Target: transposase IS111A/IS1328/IS1533 N-terminal domain-containing protein from Lachnospiraceae, with sequence MLMDNRSAYVNKLQGELHMAFPQYLGIFSKVTTNTSLTLLETYTSPDAFIEADKQEIVDVIKPTARFGLTYANNKYHAIIQAAHEAQAFGYIIDSNIRRIRLYISFIRKYDVKVQSKLTLLSHRK

Starting antibody Fv (heavy chain H:, light chain L:, each numbered sequentially): VH: EVQLVQSGAEVKKPGESLKISCKGSGYKFTRYWIGWVRQMPGKGLEWMGMISTYNSETYYSEKFKVQVTISADKSISTAYLQWSSLKASDTAMYYCARIVAFSVGIARYWGQGTLVTVSS VL: DIVMTQTPLSLSVTPGQPASISCRSSQSLLDIYGENYLHWYLQKPGQSPQLLIYEASNRASGVPDRFSGSGSGTDFTLKISRVEAEDVGVYYCMQSLPLIATFGQGTKVEIK

Modelled complex:
């Protein structure tokens, strides 16, 4: 069952991160940017970010026109710093990981529905 | 080292069933989707579909949705592409690729390909 | 279904000269996040495809800077500033709206 209220799932995601991985909050302008959602649904936990291939994370963040790879490298290091700080407290567990992924999946399903409607309207032009 | 290793070449007759495999290693299998691409002899690439190895959600290109079944067994880090009844037109090279979440455009790791030949 | 159309389908280039490949989609590839879901792959003879450019203009790691991508919406271009012998193969654009992906027909690039 999909709820049409995207903001309810965004609130649940933020609440879960605040409880389980608060150091991640603030790294991106919103936790729901495409970059942030992609990173969270792929890695999710502090341990997974630390284990990950740096270049893959940097590719997901991608360079900017103004600052090139400096932006992506800075965000990567901020994520890794946050993950190390979170490991020091040791609180994230499998149920937190499952809930984070679940809330993101609902956000994505809503966004796919919106994208499909926009694509149909674009085709008619 | 991230690797996708596909099962070996197959020579089959029309009407036979077939299941080919793509085994991922060097990474956590359930973090990534697996996509399948067909390339008929002398032809271009065709996207067939993909599966989330986390929850088994599958998405097929319209052309292939009744032609093949995509599945995965996360206990052995393996994705599958399966036909219940092969046709001569199924003769092709089949590639698997590792996909970052919904970002199918970031497919950096590919299997070596499985050549399937279907002839009488 | 989104139709992806590449031009040209075949291209012979003198080494060191530039090359340009066009890709057009039947629908806008600009998504709700503001990203263009258009990507470029190269398949060298006898090899699996390899990613060159993702989301219209981002070079994948390890891809030489002579490759660049541009465009938005429905009209996209891959450029090679100076073609080298190792660049021979078939270039594909691919759209990847989240549920369904589609390749263009491919552009075969050869050295004269």

Every structure and binding effect here is a computed prediction rather than a measurement.

## Round 1

Briefly, what does H:Ser103Thr in CDR-H3 do to binding?

Prediction: It improves it. Serine grazes target Thr38, whereas threonine grazes target Asn34. Such faint contacts do not explain the gain. H:Thr103 joins the baseline, the best design so far.

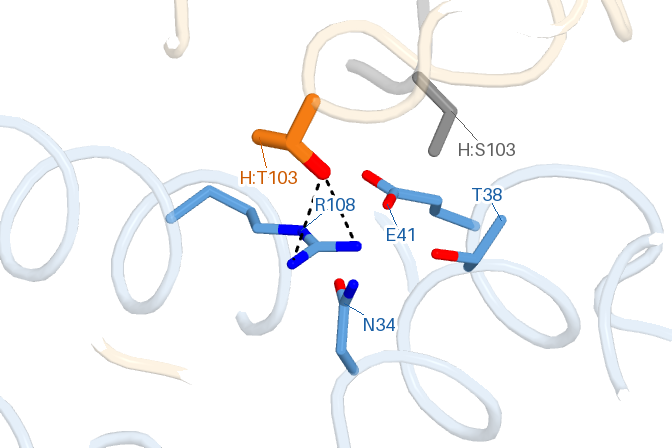
H:Ser103Thr, with the old side chain gray, the new one orange, and target residues including Asn34 and Thr38 blue. Dashes in these pictures mark polar contacts in a single prediction; some don't hold up in repeat predictions, and the text doesn't count them.

## Round 2

Say whether H:Arg108His in CDR-H3 raises binding.

Prediction: It doesn't; it lowers it. Arginine forms a salt bridge with target Asp59. Histidine still hydrogen-bonds to that aspartate and rests against it, but a shorter, mostly neutral side chain probably cannot replace the charge pairing. The baseline stands.

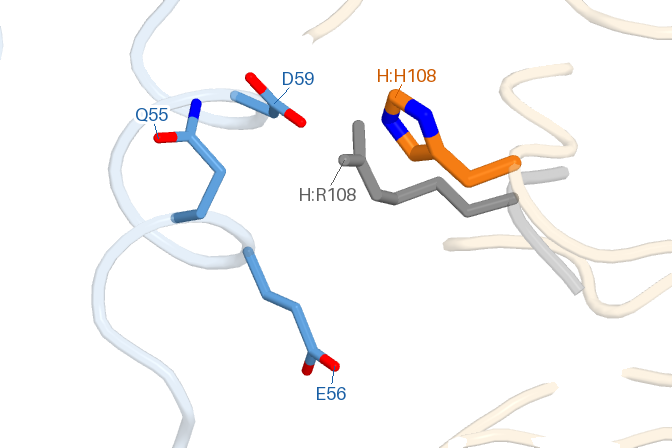
H:Arg108His beside target Gln55, Glu56 and Asp59.

## Round 3

True or false: compared with the baseline, L:Glu35Lys in CDR-L1 changes binding very little.

Prediction: False; binding deteriorates. Glutamate hydrogen-bonds to target Asn34 and forms a salt bridge with target Lys62. Lysine only brushes the asparagine and likely repels the target's lysine. L:Tyr33 also loses its hydrogen bond to target Arg108. Glutamate stays.

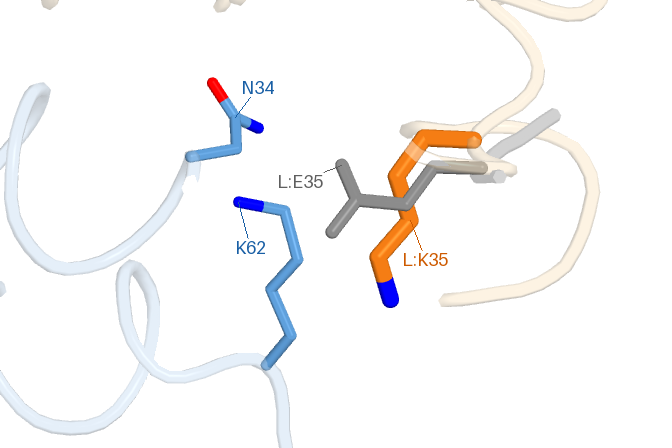
L:Glu35Lys with target Asn34 and Lys62.

## Round 4

Should L:Ser28Thr in CDR-L1 be considered a gain-of-binding mutation?

Prediction: No, it is neutral. Either residue just reaches target Ser122, so the extra methyl group seems to have little to engage. The baseline keeps serine.

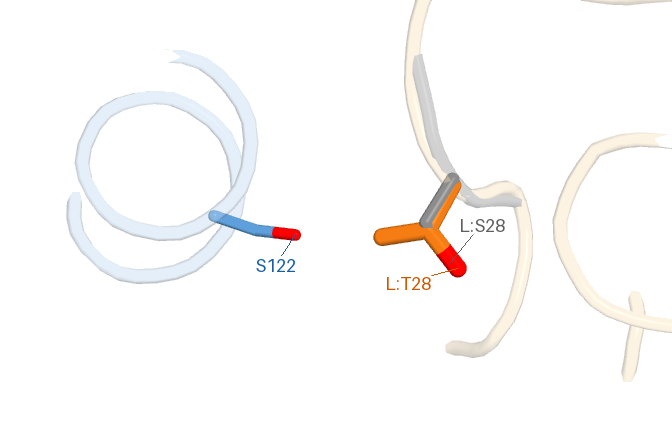
L:Ser28Thr near target Ser122.

## Round 5

If H:Ala101Arg is made in CDR-H3, is the result a stronger or weaker binder?

Prediction: Weaker. Alanine nestles against target Glu41. Arginine could in principle pair with that acid, but instead loses the contact and merely skims target Thr38. It may be too long for the space, and alanine stays.

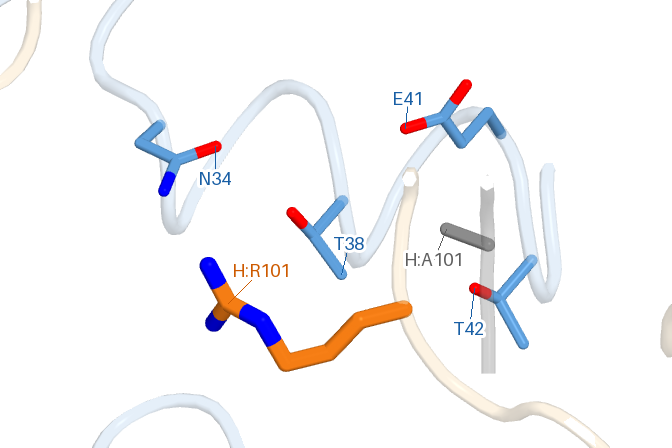
H:Ala101Arg with target Thr38 and Glu41.

## Round 6

After H:Ile106Val in CDR-H3 and L:Ser61Asp in CDR-L2, does the antibody bind more or less avidly?

Prediction: Less avidly, it seems. The shorter valine loses isoleucine's hydrophobic contact with target Val60, while aspartate, like serine, lies against target Gln55. Packing elsewhere on target Glu56 and Asp59 also diminishes. Lost bulk or added charge near those acids could be responsible. Neither mutation is kept.

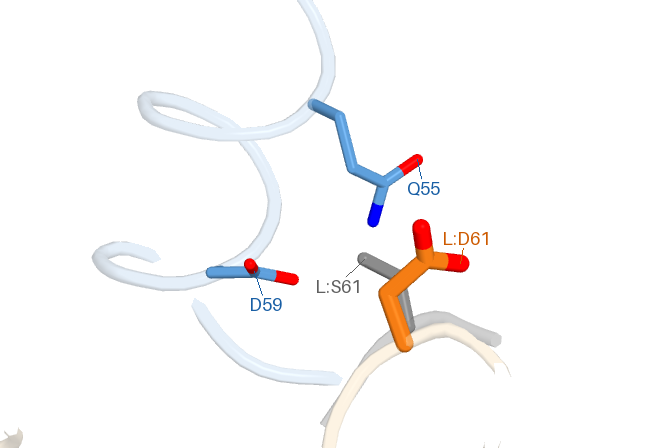
L:Ser61Asp beside target Gln55 and Asp59.

## Round 7

Briefly, how does H:Arg31Lys in CDR-H1 affect binding?

Prediction: It impairs it. Arginine lies against target Ala48 and forms a salt bridge with target Glu51. Lysine instead hydrogen-bonds to the backbone of target Tyr43, close to the like charge of target Arg101. Placement of the charge evidently matters, and arginine remains.

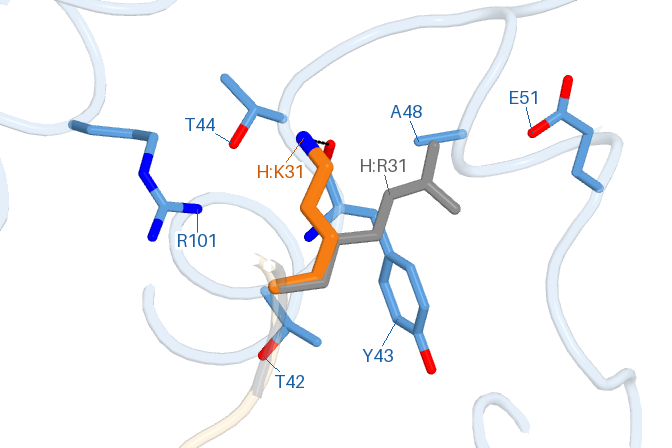
H:Arg31Lys among target Tyr43, Ala48, Glu51 and Arg101.

## Round 8

Say whether L:Ile32Asn in CDR-L1 raises binding.

Prediction: It doesn't; it lowers it sharply. Isoleucine fits against target Asp111, Val114 and Gln115, with a backbone hydrogen bond to the last. The mutant cannot be placed reliably, so its contacts are unknown, but a polar amide plausibly suits this packing site poorly. The baseline holds.

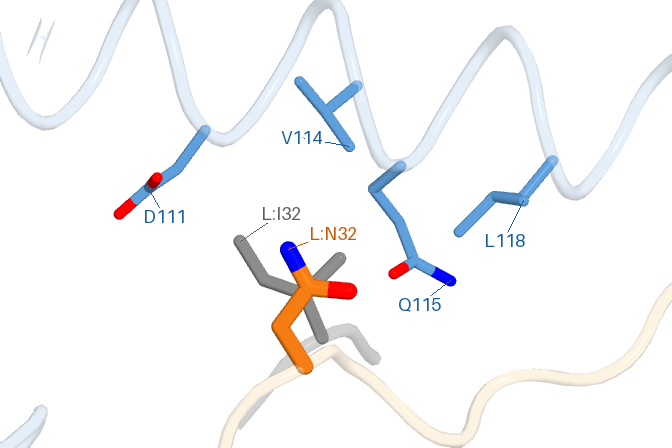
L:Ile32Asn with target Asp111, Val114 and Gln115.

## Round 9

True or false: H:Thr103Asp with L:Ile32Val changes the baseline's binding very little.

Prediction: False; binding deteriorates greatly. No trustworthy bound structure emerges. Valine trims the side chain that meets target Val114 and its neighbours, while aspartate adds charge where threonine grazes target Asn34. Either could contribute, and both are dropped.

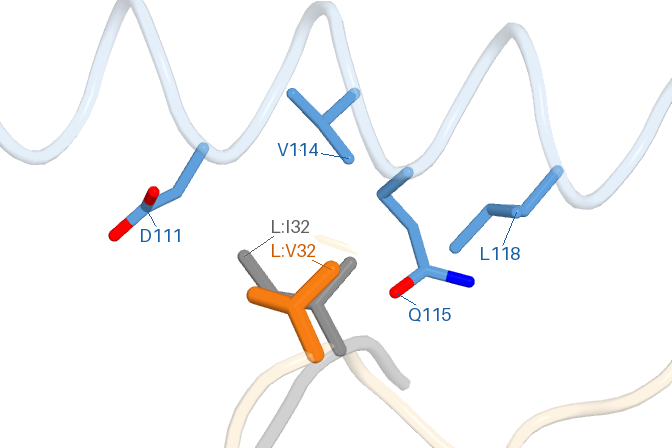
L:Ile32Val with target Asp111, Val114 and Gln115.

## Round 10

Should L:Ile32Ser with L:Tyr33Glu be considered a gain-of-binding variant?

Prediction: No, it loses binding heavily. Serine makes no lasting contact in isoleucine's place. Tyrosine hydrogen-bonds to target Arg108 and Asp111, whereas glutamate turns to target Thr33 and the backbone of target Asn34. CDR-L1 appears to lose two anchors at once, and the pair is discarded.

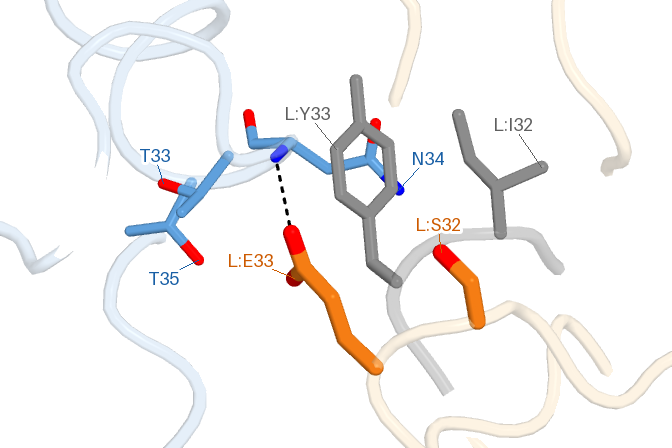
L:Tyr33Glu and L:Ile32Ser near target Thr33, Asn34 and Thr35, with the old binder overlaid on the new pose.

## Round 11

If H:Arg108Phe is made, would you call the binder stronger or weaker?

Prediction: Much weaker. Phenylalanine touches target Asp59 but offers neither arginine's salt bridge nor histidine's hydrogen bond, which may explain the steeper fall. CDR-L1 also loses contacts with target Arg108, Val114 and Gln115. The baseline keeps arginine.

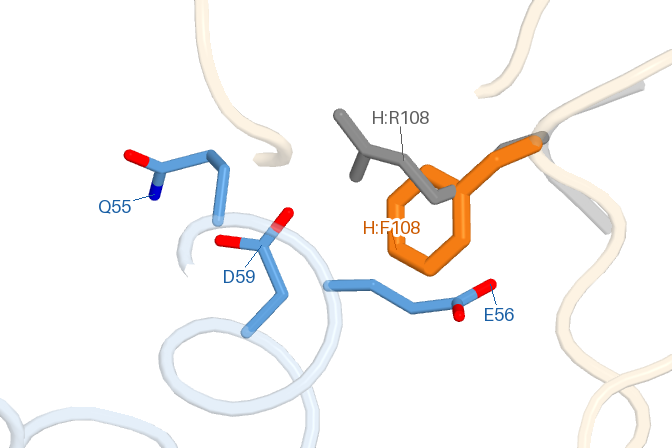
H:Arg108Phe beside target Gln55, Glu56 and Asp59.

## Round 12

After L:Tyr33Asn and the framework mutation L:Tyr54Asn, is binding more or less avid?

Prediction: Less avid, it seems. L:Asn33 only brushes target Asn34, giving up the bonds to target Arg108 and Asp111. L:Asn54 preserves a hydrogen bond to the backbone of target Asp59, but not the ring's packing. Either missing ring may matter, and both tyrosines stay.

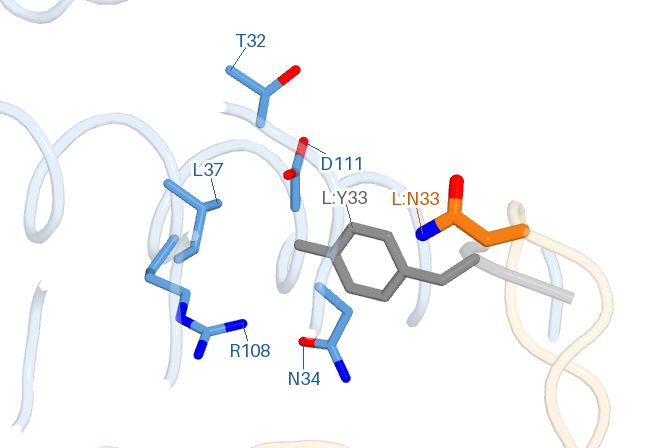
L:Tyr33Asn with target Asn34, Arg108 and Asp111.

## Round 13

Briefly, what do H:Glu57Asp in CDR-H2 and L:Glu55Val in CDR-L2 together do to binding?

Prediction: No appreciable effect. Aspartate maintains the salt bridge with target Lys109. Valine gives up one with target Lys62 but meets target Pro63, and L:Arg59 gains a backbone hydrogen bond to target Lys62. Gains and losses may cancel; the baseline is unchanged.

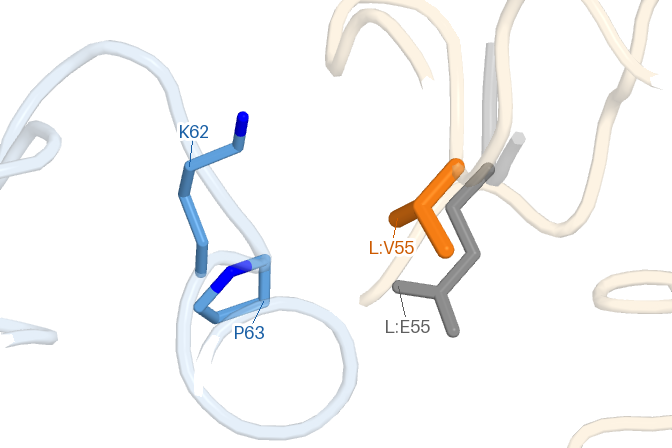
L:Glu55Val beside target Lys62 and Pro63.

## Round 14

Say whether L:Asp31Asn in CDR-L1 raises binding.

Prediction: It does. Both residues lightly touch target Gln115, and asparagine also skims target Asn34, too little to explain the gain. Removing a negative charge from a loop that faces target Asp111 might help. L:Asn31 enters the baseline.

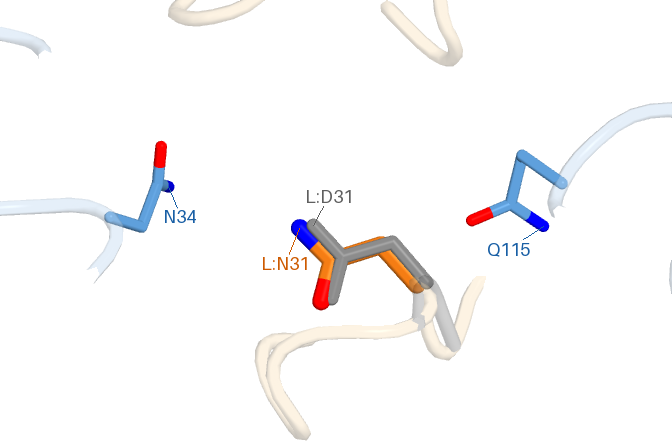
L:Asp31Asn with target Asn34 and Gln115.

## Round 15

True or false: against the new baseline, L:Tyr33Gln changes binding very little.

Prediction: False; binding deteriorates. Glutamine hydrogen-bonds to target Thr32 and Asn34 and rests against target Thr33, but abandons tyrosine's bonds to target Arg108 and Asp111. This single mutation suggests that the ring's reach and packing are worth more than the replacement bonds. Tyrosine stays.

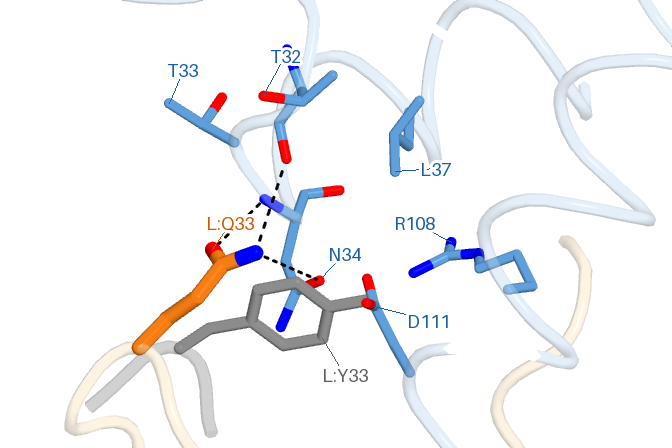
L:Tyr33Gln among target Thr32, Thr33, Asn34, Arg108 and Asp111.

## Round 16

Should L:Ser61His be considered a gain-of-binding mutation?

Prediction: No, binding is about the same. Histidine keeps serine's contact with target Gln55 and adds a hydrogen bond to it, perhaps merely replacing one made with water. It is not carried forward.

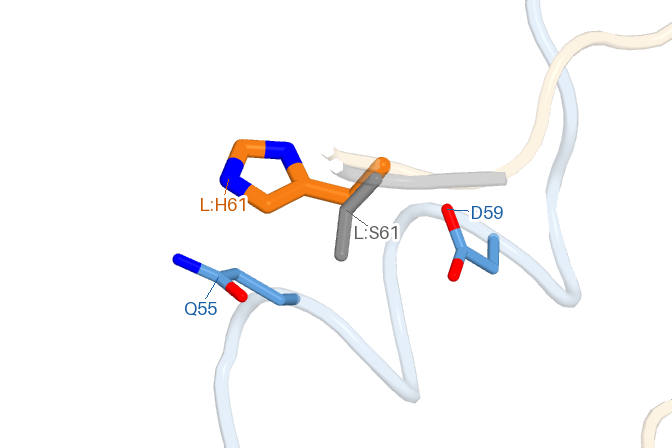
L:Ser61His beside target Gln55 and Asp59.

## Round 17

If L:Ala60Leu in CDR-L2 and L:Pro98Leu in CDR-L3 are made, is the binder stronger or weaker?

Prediction: Stronger. L:Leu60 reaches target Asp59, where alanine has no stable contact. L:Leu98 trades proline's contact with target Val112 for target Gln115, Ser116 and Thr119. L:Ser61 also gains a hydrogen bond to target Asp59. Broader packing is the likely benefit, though neither leucine can be credited alone. Both are kept.

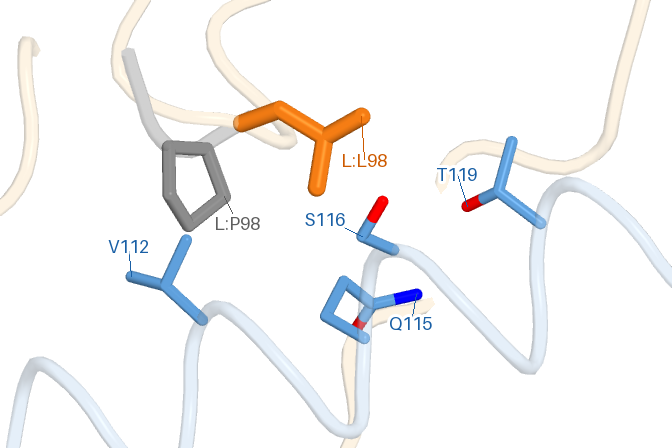
L:Pro98Leu with target Val112, Gln115, Ser116 and Thr119.

## The final design

The best design combines H:Ser103Thr, L:Asp31Asn, L:Ala60Leu and L:Pro98Leu, and is predicted to bind far better than the starting antibody.

Its sequence: VH: EVQLVQSGAEVKKPGESLKISCKGSGYKFTRYWIGWVRQMPGKGLEWMGMISTYNSETYYSEKFKVQVTISADKSISTAYLQWSSLKASDTAMYYCARIVAFTVGIARYWGQGTLVTVSS VL: DIVMTQTPLSLSVTPGQPASISCRSSQSLLNIYGENYLHWYLQKPGQSPQLLIYEASNRLSGVPDRFSGSGSGTDFTLKISRVEAEDVGVYYCMQSLLLIATFGQGTKVEIK

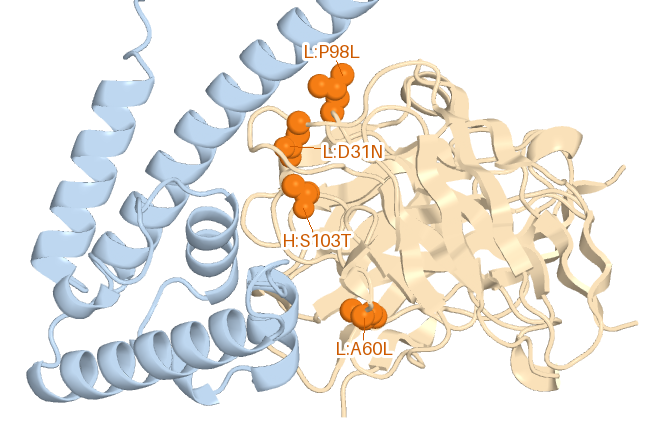
The final complex, with the target pale blue, the binder pale orange and the mutated side chains as orange spheres.

The predictions favor well-placed complementary charges: H:Arg31 for target Glu51, H:Arg108 for target Asp59 and L:Glu35 for target Lys62. Either acid at H:57 reaches target Lys109, while the salt bridge from L:Glu55 appears replaceable. H:Arg98 pairs with target Glu56 but is untested.

They also favor hydrophobic L:Ile32 and aromatic, hydrogen-bonding L:Tyr33 against the target helix carrying Arg108, Asp111 and Gln115. Around these anchors, the preferred choices are a small alanine at H:101, threonine at H:103, neutral asparagine at L:31, and leucines together at L:60 and L:98.

The changes to avoid, by these predictions, are replacing H:Arg31 or H:Arg108, reversing the charge of L:Glu35, putting a long side chain at H:101, making L:Ile32 polar and removing the ring of L:Tyr33. Extra hydrogen bonds alone do not reliably improve modelled binding, especially when they cost an anchoring contact.